Mutational analysis of a minibinder against flavin reductase

The target was flavin reductase from Pseudomonadota.

Target sequence: MSESVAIDRTQFREAMARLGAAVNIVTTKGPEGDVGITVSAVCSVTDDPATVLVCINRSSRQHDIFKATGVLCVNILSHKDEELSPIFAGKDNLPMPERFARAHWTRLVTGAPVLESAAASLDCKVEQTVEVGTHTVFFCAVQAIHLGSSTSGLIYHGRAYHHLHRQPQ

Starting binder sequence: QETELERRKRRFVERLAERLGDEYEEDREFFANADSVSESDLEFFEGLDPDSPEFRRLFREFVLDKEQGLV

Here is the predicted structure of the unmutated complex.
């Protein structure tokens, strides 16, 4: 074995596909209108103060907008939101206003779009960023929370979407 | 305005369409248009034989991963 081993990218993605991740749409209010992107790289960091991290690809046109606005909303998708995932990832190459037209949005405190159908939404100020390879890690202080009417979730696992529903009591 | 990366992705997808016909049409469109498809991703797939079973599997898996925002 060499002293240094480069990890095969396809093997890494296979491992991450097995992790089981909530699917999110991360949004902001840009200078030319609302923008949003599909992200699974979201993690709670601490609850004192309430902080999450979000990783965004630096090659994305939206990346610089998120850095410039310094605000974002993490919209944690419910099972009803599955069709939005590929749309906000860029499937069909819809103009951004047409992507947003596929759902209903509101606002909390930062002005970032909040998905009404989401399981939960975390409206945030960006506190710090760190660049790692192809991505920027955004550390975000939560300013407001919307809890949706559904506690169901949308999970990506084994390269398939899974709808998770609250267990009956 | 279209970037050089966007032009390169479009040319790659057009070559795939000539080789593969109707196969992977939706995946090809995603690949050409999605911002999450980087220059290094493009170079990886340019290095594979599009007629191979390896290409078919990896391309489909890549698109699925990117459609749900996998890093």
């Amino acid at each position: 074995m060499s002293e240094s081993v480069a990890i095969d990218r396809t093997q890494f993605r296979e491992a991450m596909a097995r992790l089981g991740a909530a699917v999110n749409i991360v949004t902001t209010k840009g200078p030319e209108g609302d923008v949003g992107i599909t992200v699974s790289a979201v993690c709670s960091v601490t609850d004192d103060p309430a902080t999450v991290l979000v990783c965004i690809n630096r090659s994305s046109r939206q990346h610089d907008i998120f850095k410039a606005t310094g605000v974002l909303c993490v919209n944690i998708l419910s099972h009803k939101d599955e069709e939005l995932s590929p749309i906000f990832a860029g499937k069909d190459n819809l103009p951004m206003p047409e992507r947003f037209a596929r759902a209903h949005w509101t606002r909390l405190v930062t002005g970032a779009p909040v998905l009404e159908s989401a399981a939960a939404s975390l409206d945030c100020k960006v506190e710090q960023t760190v660049e790692v390879g192809t991505h920027t890690v955004f550390f975000c202080a939560v300013q407001a929370i919307h809890l949706g009417s559904s506690t169901s979730g949308l999970i990506y696992h084994g390269r398939a979407y899974h709808h998770l529903h609250r267990q009956p009591q | 305005q279209e970037t050089e990366l966007e032009r390169r992705k479009r040319r790659f997808v057009e070559r795939l369409a000539e080789r593969l016909g109707d196969e992977y049409e939706e995946d090809r469109e995603f690949f050409a248009n999605a911002d999450s498809v980087s220059e290094s991703d493009l170079e990886f797939f340019e290095g594979l034989d599009p007629d191979s079973p390896e290409f078919r599997r990896l391309f489909r898996e890549f698109v699925l991963d990117k459609e749900q925002g996998l890093v």

All structures and effects on binding were computed from models of the complex, and none was measured.

Round 1. When N33S was introduced into the starting binder, the predicted complex was tighter. In helix 2, Asn33 had rested against target Asn93. Ser33 kept that contact and added a hydrogen bond to the backbone of target Gly90, probably because its shorter side chain suited this loop. Nearby, binder Asp35 exchanged a backbone hydrogen bond with target Ser59 for one with Ala89 and gained a salt bridge to Arg99. This variant became the template.

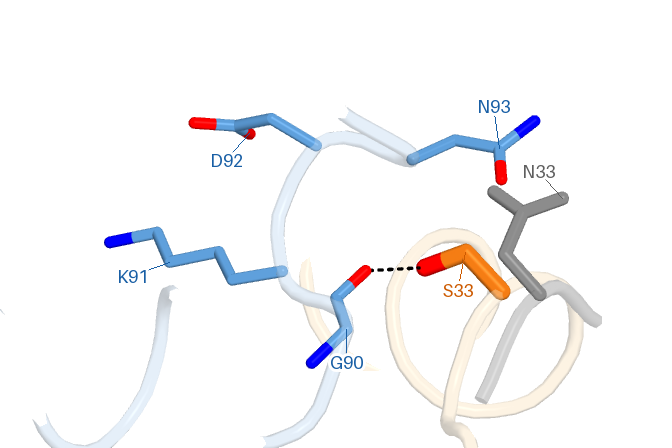
N33S beside target Gly90 and Asn93, with the old side chain in gray, the new one in orange and target residues in blue. The close-ups each come from a single predicted structure, whose polar contacts are dashed; the text follows the consensus of the predictions, so the two can differ.

Round 2. For the binder in complex with the target, F30T/D65F/G69A was predicted to be a strongly affinity-reducing change. In the template, Phe30 lay against target Ala89 and Lys91, Asp65 bonded to target Tyr156 and Arg159, and the Gly69 backbone bonded to target Ser40. The variant could not be placed reliably. Loss of the Asp65 charge or crowding at position 69 may have contributed, but neither was tested alone.

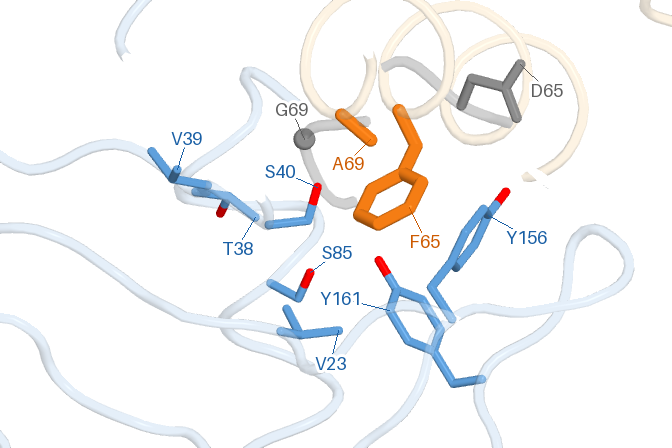
D65F and G69A with target Val23, Ser40, Tyr156 and Tyr161.

Round 3. D65S/K66P/V71I in the binder was expected to lower affinity sharply. Binder Lys66 and Val71 had only grazed the target, whereas Asp65 had formed a salt bridge with target Arg159. No dependable binding mode emerged. Serine could not supply that charge, and proline, which lacks a backbone amide hydrogen, may have distorted helix 4.

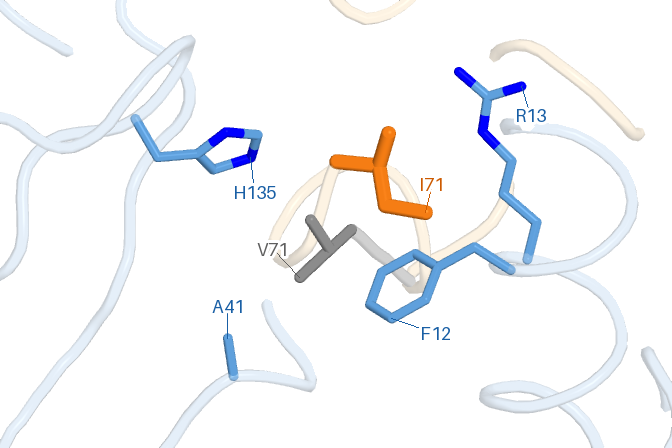
V71I with target Arg13, Ala41 and His135.

Round 4. With S33N/S40E/Q68F, the modelled complex was weaker. Restoring binder Asn33 removed the hydrogen bond to target Gly90, and Glu40 in helix 3 lost the backbone bond to target Arg9. Binder Phe68 stayed against target Tyr156 and Tyr161 but left Val23 for Arg159 and Ala160. Because S33N undid round 1, it probably accounted for some of the loss. The template was retained.

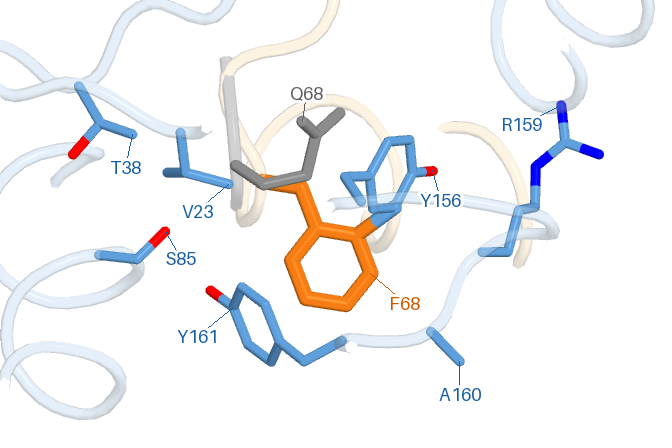
Q68F with target Val23, Tyr156, Arg159 and Tyr161.

Round 5. The A34I variant was computed to be affinity-reducing. Binder Ala34, in the loop after helix 2, had made marginal contact with target Ala89 and Gly90, and Ile34 merely brushed Ala89. Elsewhere, binder Asp35 and Leu70 lost packing against target Ala89 and Ala17, respectively, and Asp65 lost its backbone bond to target Tyr156. The branched side chain may have shifted the binder without adding useful packing.

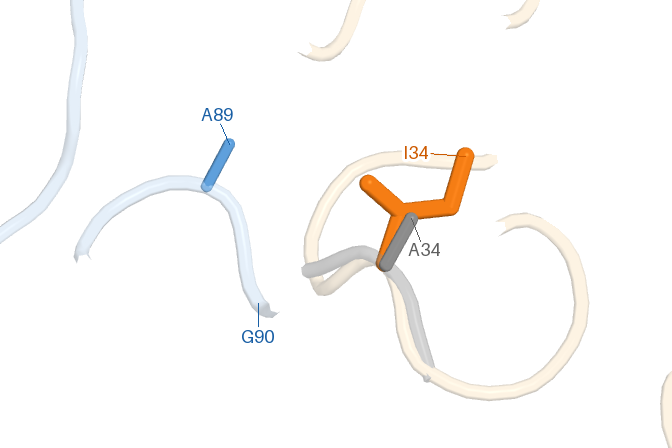
A34I beside target Ala89 and Gly90.

Round 6. Q1N/S33L/V37Y was expected to reduce affinity greatly. The backbones of binder Gln1 and Val37 had bonded to target Arg61 and Ser59, respectively, and the Ser33 side chain to target Gly90. Leucine has no hydroxyl to maintain that last bond, and tyrosine added bulk to a binder loop. The variant's position on the target was uncertain, so these remained possible causes only.

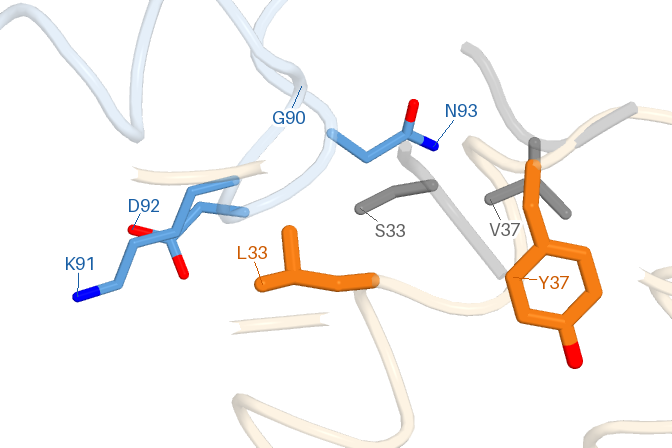
S33L and V37Y laid onto the template's pose, with target Gly90, Lys91, Asp92 and Asn93.

Round 7. When S36T/F44E/Q68A was introduced, the predicted complex was much tighter. Binder Phe44 in helix 3 had simply leaned on target Thr10, whereas Glu44 hydrogen-bonded to it and formed salt bridges with Arg9 and Arg13. Binder Thr36 preserved the contacts with target Asn57. Binder Ala68 left target Val23 but stayed against Tyr156 and Tyr161, and the backbone of binder Glu67 gained a bond to Tyr161. Placing an acid by the target arginines was a plausible source of the gain, although no mutation was isolated. All three were carried into the new template.

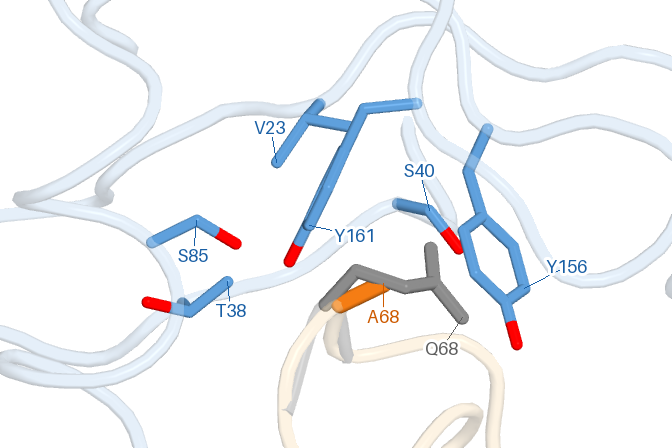
Q68A with target Val23, Tyr156 and Tyr161.

Round 8. The S40D/G69A/L70V variant was predicted to be strongly affinity-reducing. Binder Ser40 had made a backbone bond to target Arg9. In the binder's tail, Gly69 had bonded to the target's own Ser40, and Leu70 had nestled against target Met16, Ala17 and Tyr156. The model gave no trustworthy arrangement for the variant. An added methyl group at position 69 and a shorter, β-branched residue at 70 may have kept the tail from seating.

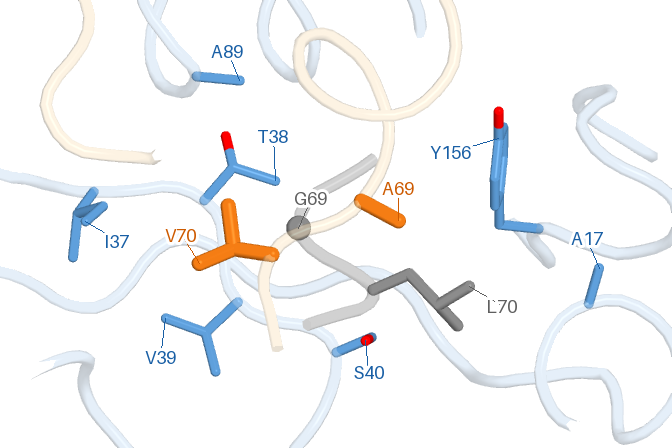
L70V and G69A with target Ala17, Val39, Ser40 and Tyr156.

Round 9. E61D in the binder was expected to leave affinity essentially intact. Like Glu61, Asp61 in helix 4 formed a salt bridge with target Arg159 while lying close to the negatively charged target Glu14. Shortening the side chain apparently neither broke the attraction nor relieved the repulsion. The template kept Glu61.

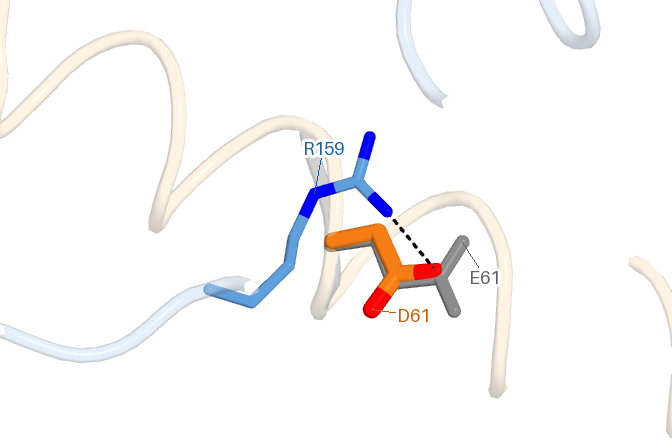
E61D beside target Arg159.

Round 10. With D35T/K66S/L70S, the modelled complex was far weaker. Binder Lys66 had been peripheral, but Asp35 had engaged target Gln62, Ala89 and Arg99, and Leu70 had covered target Met16, Ala17 and Tyr156. New contacts could not be assigned with confidence. The variant lacked both the charge facing Arg99 and the leucine on a nonpolar patch, and either loss could have mattered.

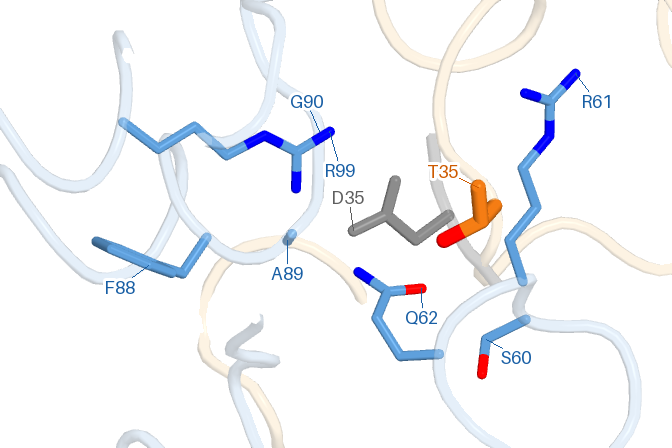
D35T laid onto the template's pose, with target Gln62, Ala89 and Arg99.

Round 11. For the bound minibinder, L70W was computed to be an affinity-reducing change. Binder Trp70 retained the leucine's contacts with target Met16 and Tyr156, lost Ala17, and reached Leu19, Ala21 and Ser40. Touching more of the target therefore did not help. The large, rigid indole probably fitted this patch less well, although the contacts alone did not show why.

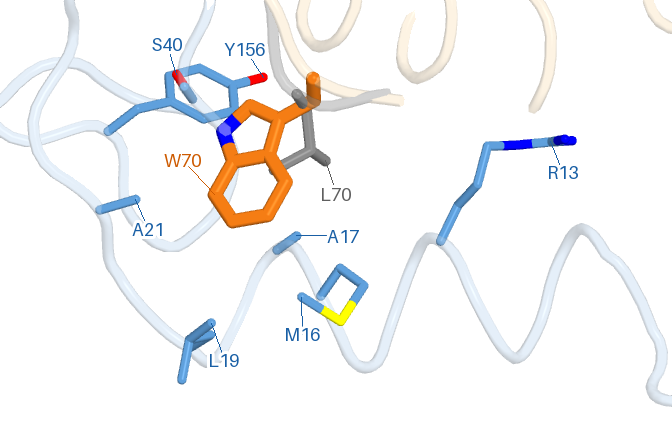
L70W with target Met16, Ala17, Leu19, Ala21 and Tyr156.

Round 12. A34R/D41E/V71L was expected to lower affinity for the target. Unlike the small alanine, binder Arg34 pressed against target Arg61, bringing like charges together. Binder Glu41 lacked the salt bridge that Asp41 had made with target Arg9. Binder Leu71 remained on target Arg13 and added backbone bonds to Asn57 and His135, but binder Ser33 and Thr36 lost their bonds to target Gly90 and Asn57. Repulsion and the lost polar contacts may have outweighed the additions.

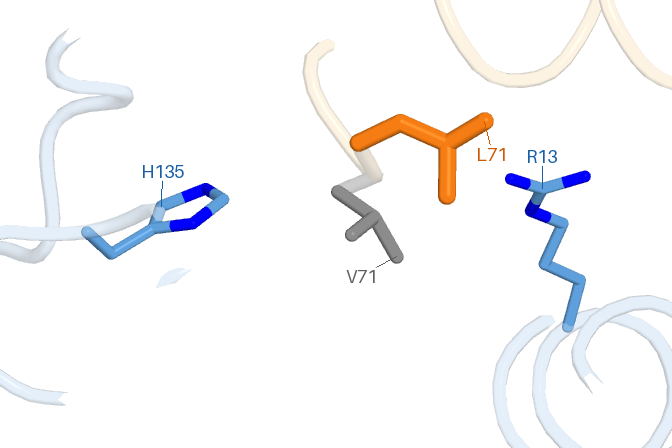
V71L with target Arg13 and His135.

Round 13. When D35E/D65N/L70D was introduced, the predicted complex was much weaker. Binder Glu35 kept the links to target Ala89 and Arg99 and touched Ile37, but lost Gln62. Binder Asn65 made only a hydrogen bond to target Arg159, giving up the salt bridge and the bonds to Tyr156. Binder Asp70 left the nonpolar patch and bonded to target His135. The contacts thus changed most at positions 65 and 70, although the individual effects could not be separated.

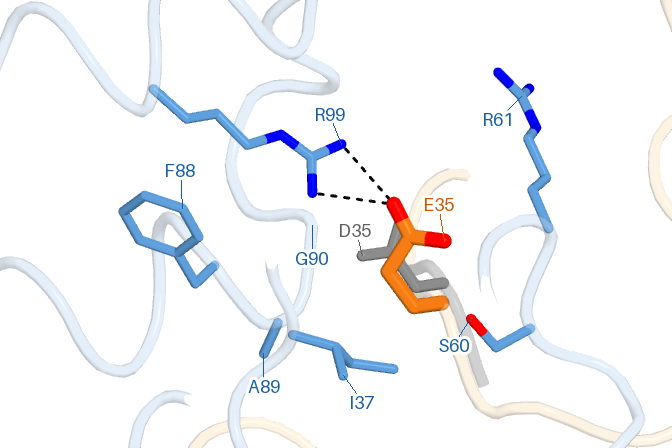
D35E with target Ile37, Ala89 and Arg99.

Round 14. On its own, D41E was predicted to be roughly affinity-neutral. This time binder Glu41 preserved the salt bridge with target Arg9. Binder Thr36 gained a backbone bond to target Ser59, while binder Ser40 and Glu44 lost hydrogen bonds to target Arg9 and Thr10, respectively. The decline in round 12 therefore probably arose from its other mutations or from the combination. The template kept Asp41.

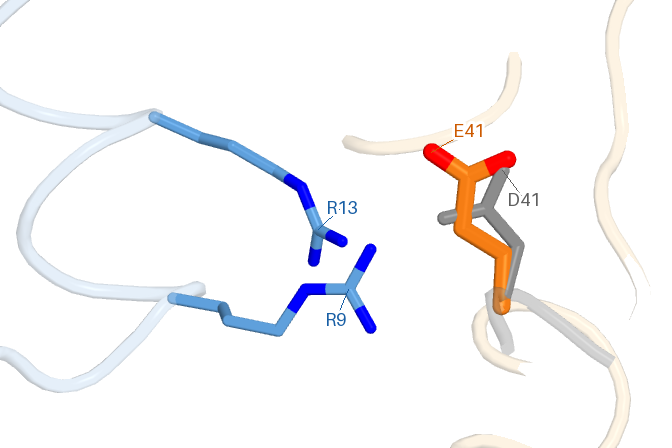
D41E with target Arg9 and Arg13.

Round 15. E44K/E67T/A68G in the binder was expected to lower affinity substantially. Binder Glu44 had paired with target Arg9 and Arg13, Glu67 had made backbone bonds to target Ser85 and Tyr161, and Ala68 had sat against target Tyr156 and Tyr161. The variant's placement was unresolved. Lysine would be expected to repel the arginines, and threonine and glycine, both poor helix formers, may have loosened the end of helix 4.

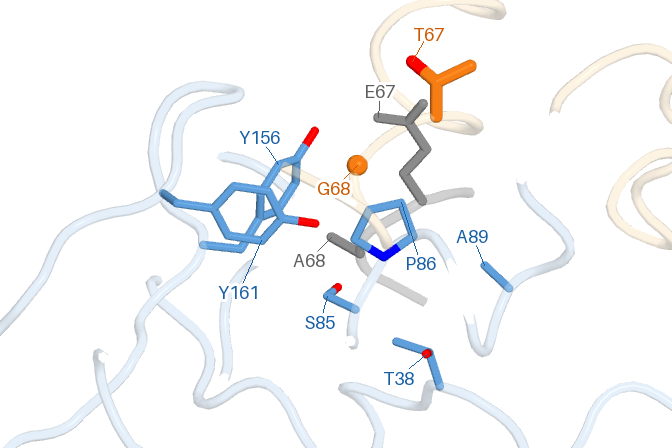
A68G and E67T laid onto the template's pose, with target Ser85, Pro86, Tyr156 and Tyr161.

Round 16. With Q1E/D65W/V71Q, the computed complex was far weaker. In the template, the Gln1 backbone bonded to target Arg61, Val71 rested on target Arg13, and Asp65 engaged target Tyr156 and Arg159. No reliable structure of the complex was obtained. The result was consistent with a need for the acid at binder position 65, but other mutations again accompanied its replacement.

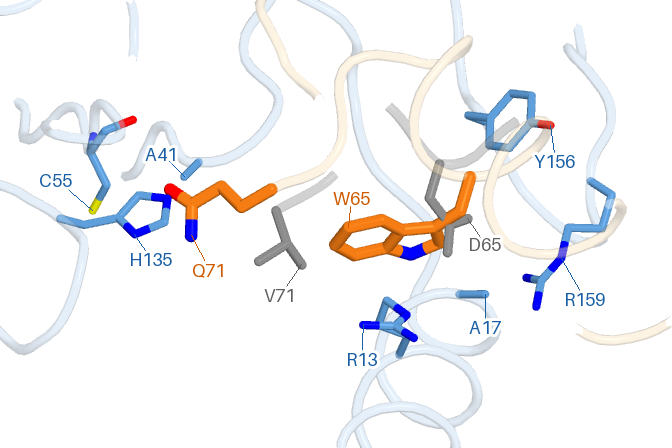
D65W and V71Q with target Arg13, His135, Tyr156 and Arg159.

Round 17. The E61F/L64W/E67H variant was predicted to be affinity-reducing. Binder Phe61 still touched target Arg159 but lost the salt bridge, along with the unfavorable charge pairing with target Glu14. Binder Trp64 kept the backbone bond to target Tyr156 and added packing on Arg159, while His67 reproduced the contacts of Glu67 with target Ser85, Pro86 and Tyr161. Aromatic packing may have been a poor substitute for charge at Arg159, though this was not isolated.

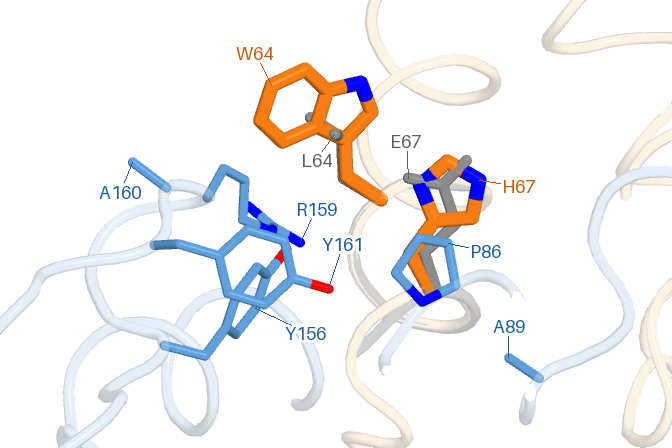
E67H and L64W with target Pro86, Tyr156, Arg159 and Tyr161.

The best design was the template from round 7, which carried N33S/S36T/F44E/Q68A. It was predicted to bind far better than the starting binder, and its interface was modelled with confidence.

Final binder sequence: QETELERRKRRFVERLAERLGDEYEEDREFFASADTVSESDLEEFEGLDPDSPEFRRLFREFVLDKEAGLV

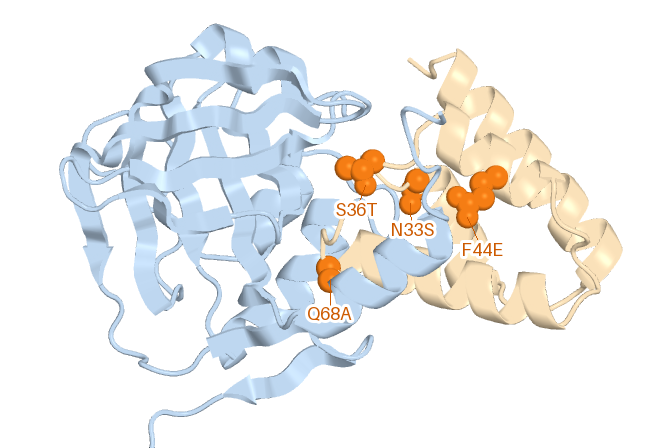
The final complex, with the target in pale blue, the binder in pale orange and the side chains that differ from the start as orange spheres.

Overall, the predictions favored acidic binder side chains facing the target's arginines: Asp35 at Arg99, Asp41 at Arg9, Glu44 at Arg9 and Arg13, and Glu61 and Asp65 at Arg159. Either acid served at positions 41 and 61. They also favored small residues where the binder approached closely, with Ser33 bonding to target Gly90, Ala34 beside it, Ala68 against target Tyr156 and Tyr161, and Gly69 along target Ser40. Nonpolar packing came from binder Phe30 on target residues 89 to 91, Leu58 and Phe62 on target Thr10 and Arg13, and Leu70 on target Met16, Ala17 and Tyr156.

Single mutations supported serine over asparagine at binder position 33, alanine over isoleucine at 34, and leucine over tryptophan at 70. Less directly, because the evidence came from combined mutations, the predictions disfavored positive charge at 34 or 44, removal of the acids at 35, 61 or 65, alanine at 69, shorter or polar residues at 70, and helix-weakening residues near the end of helix 4.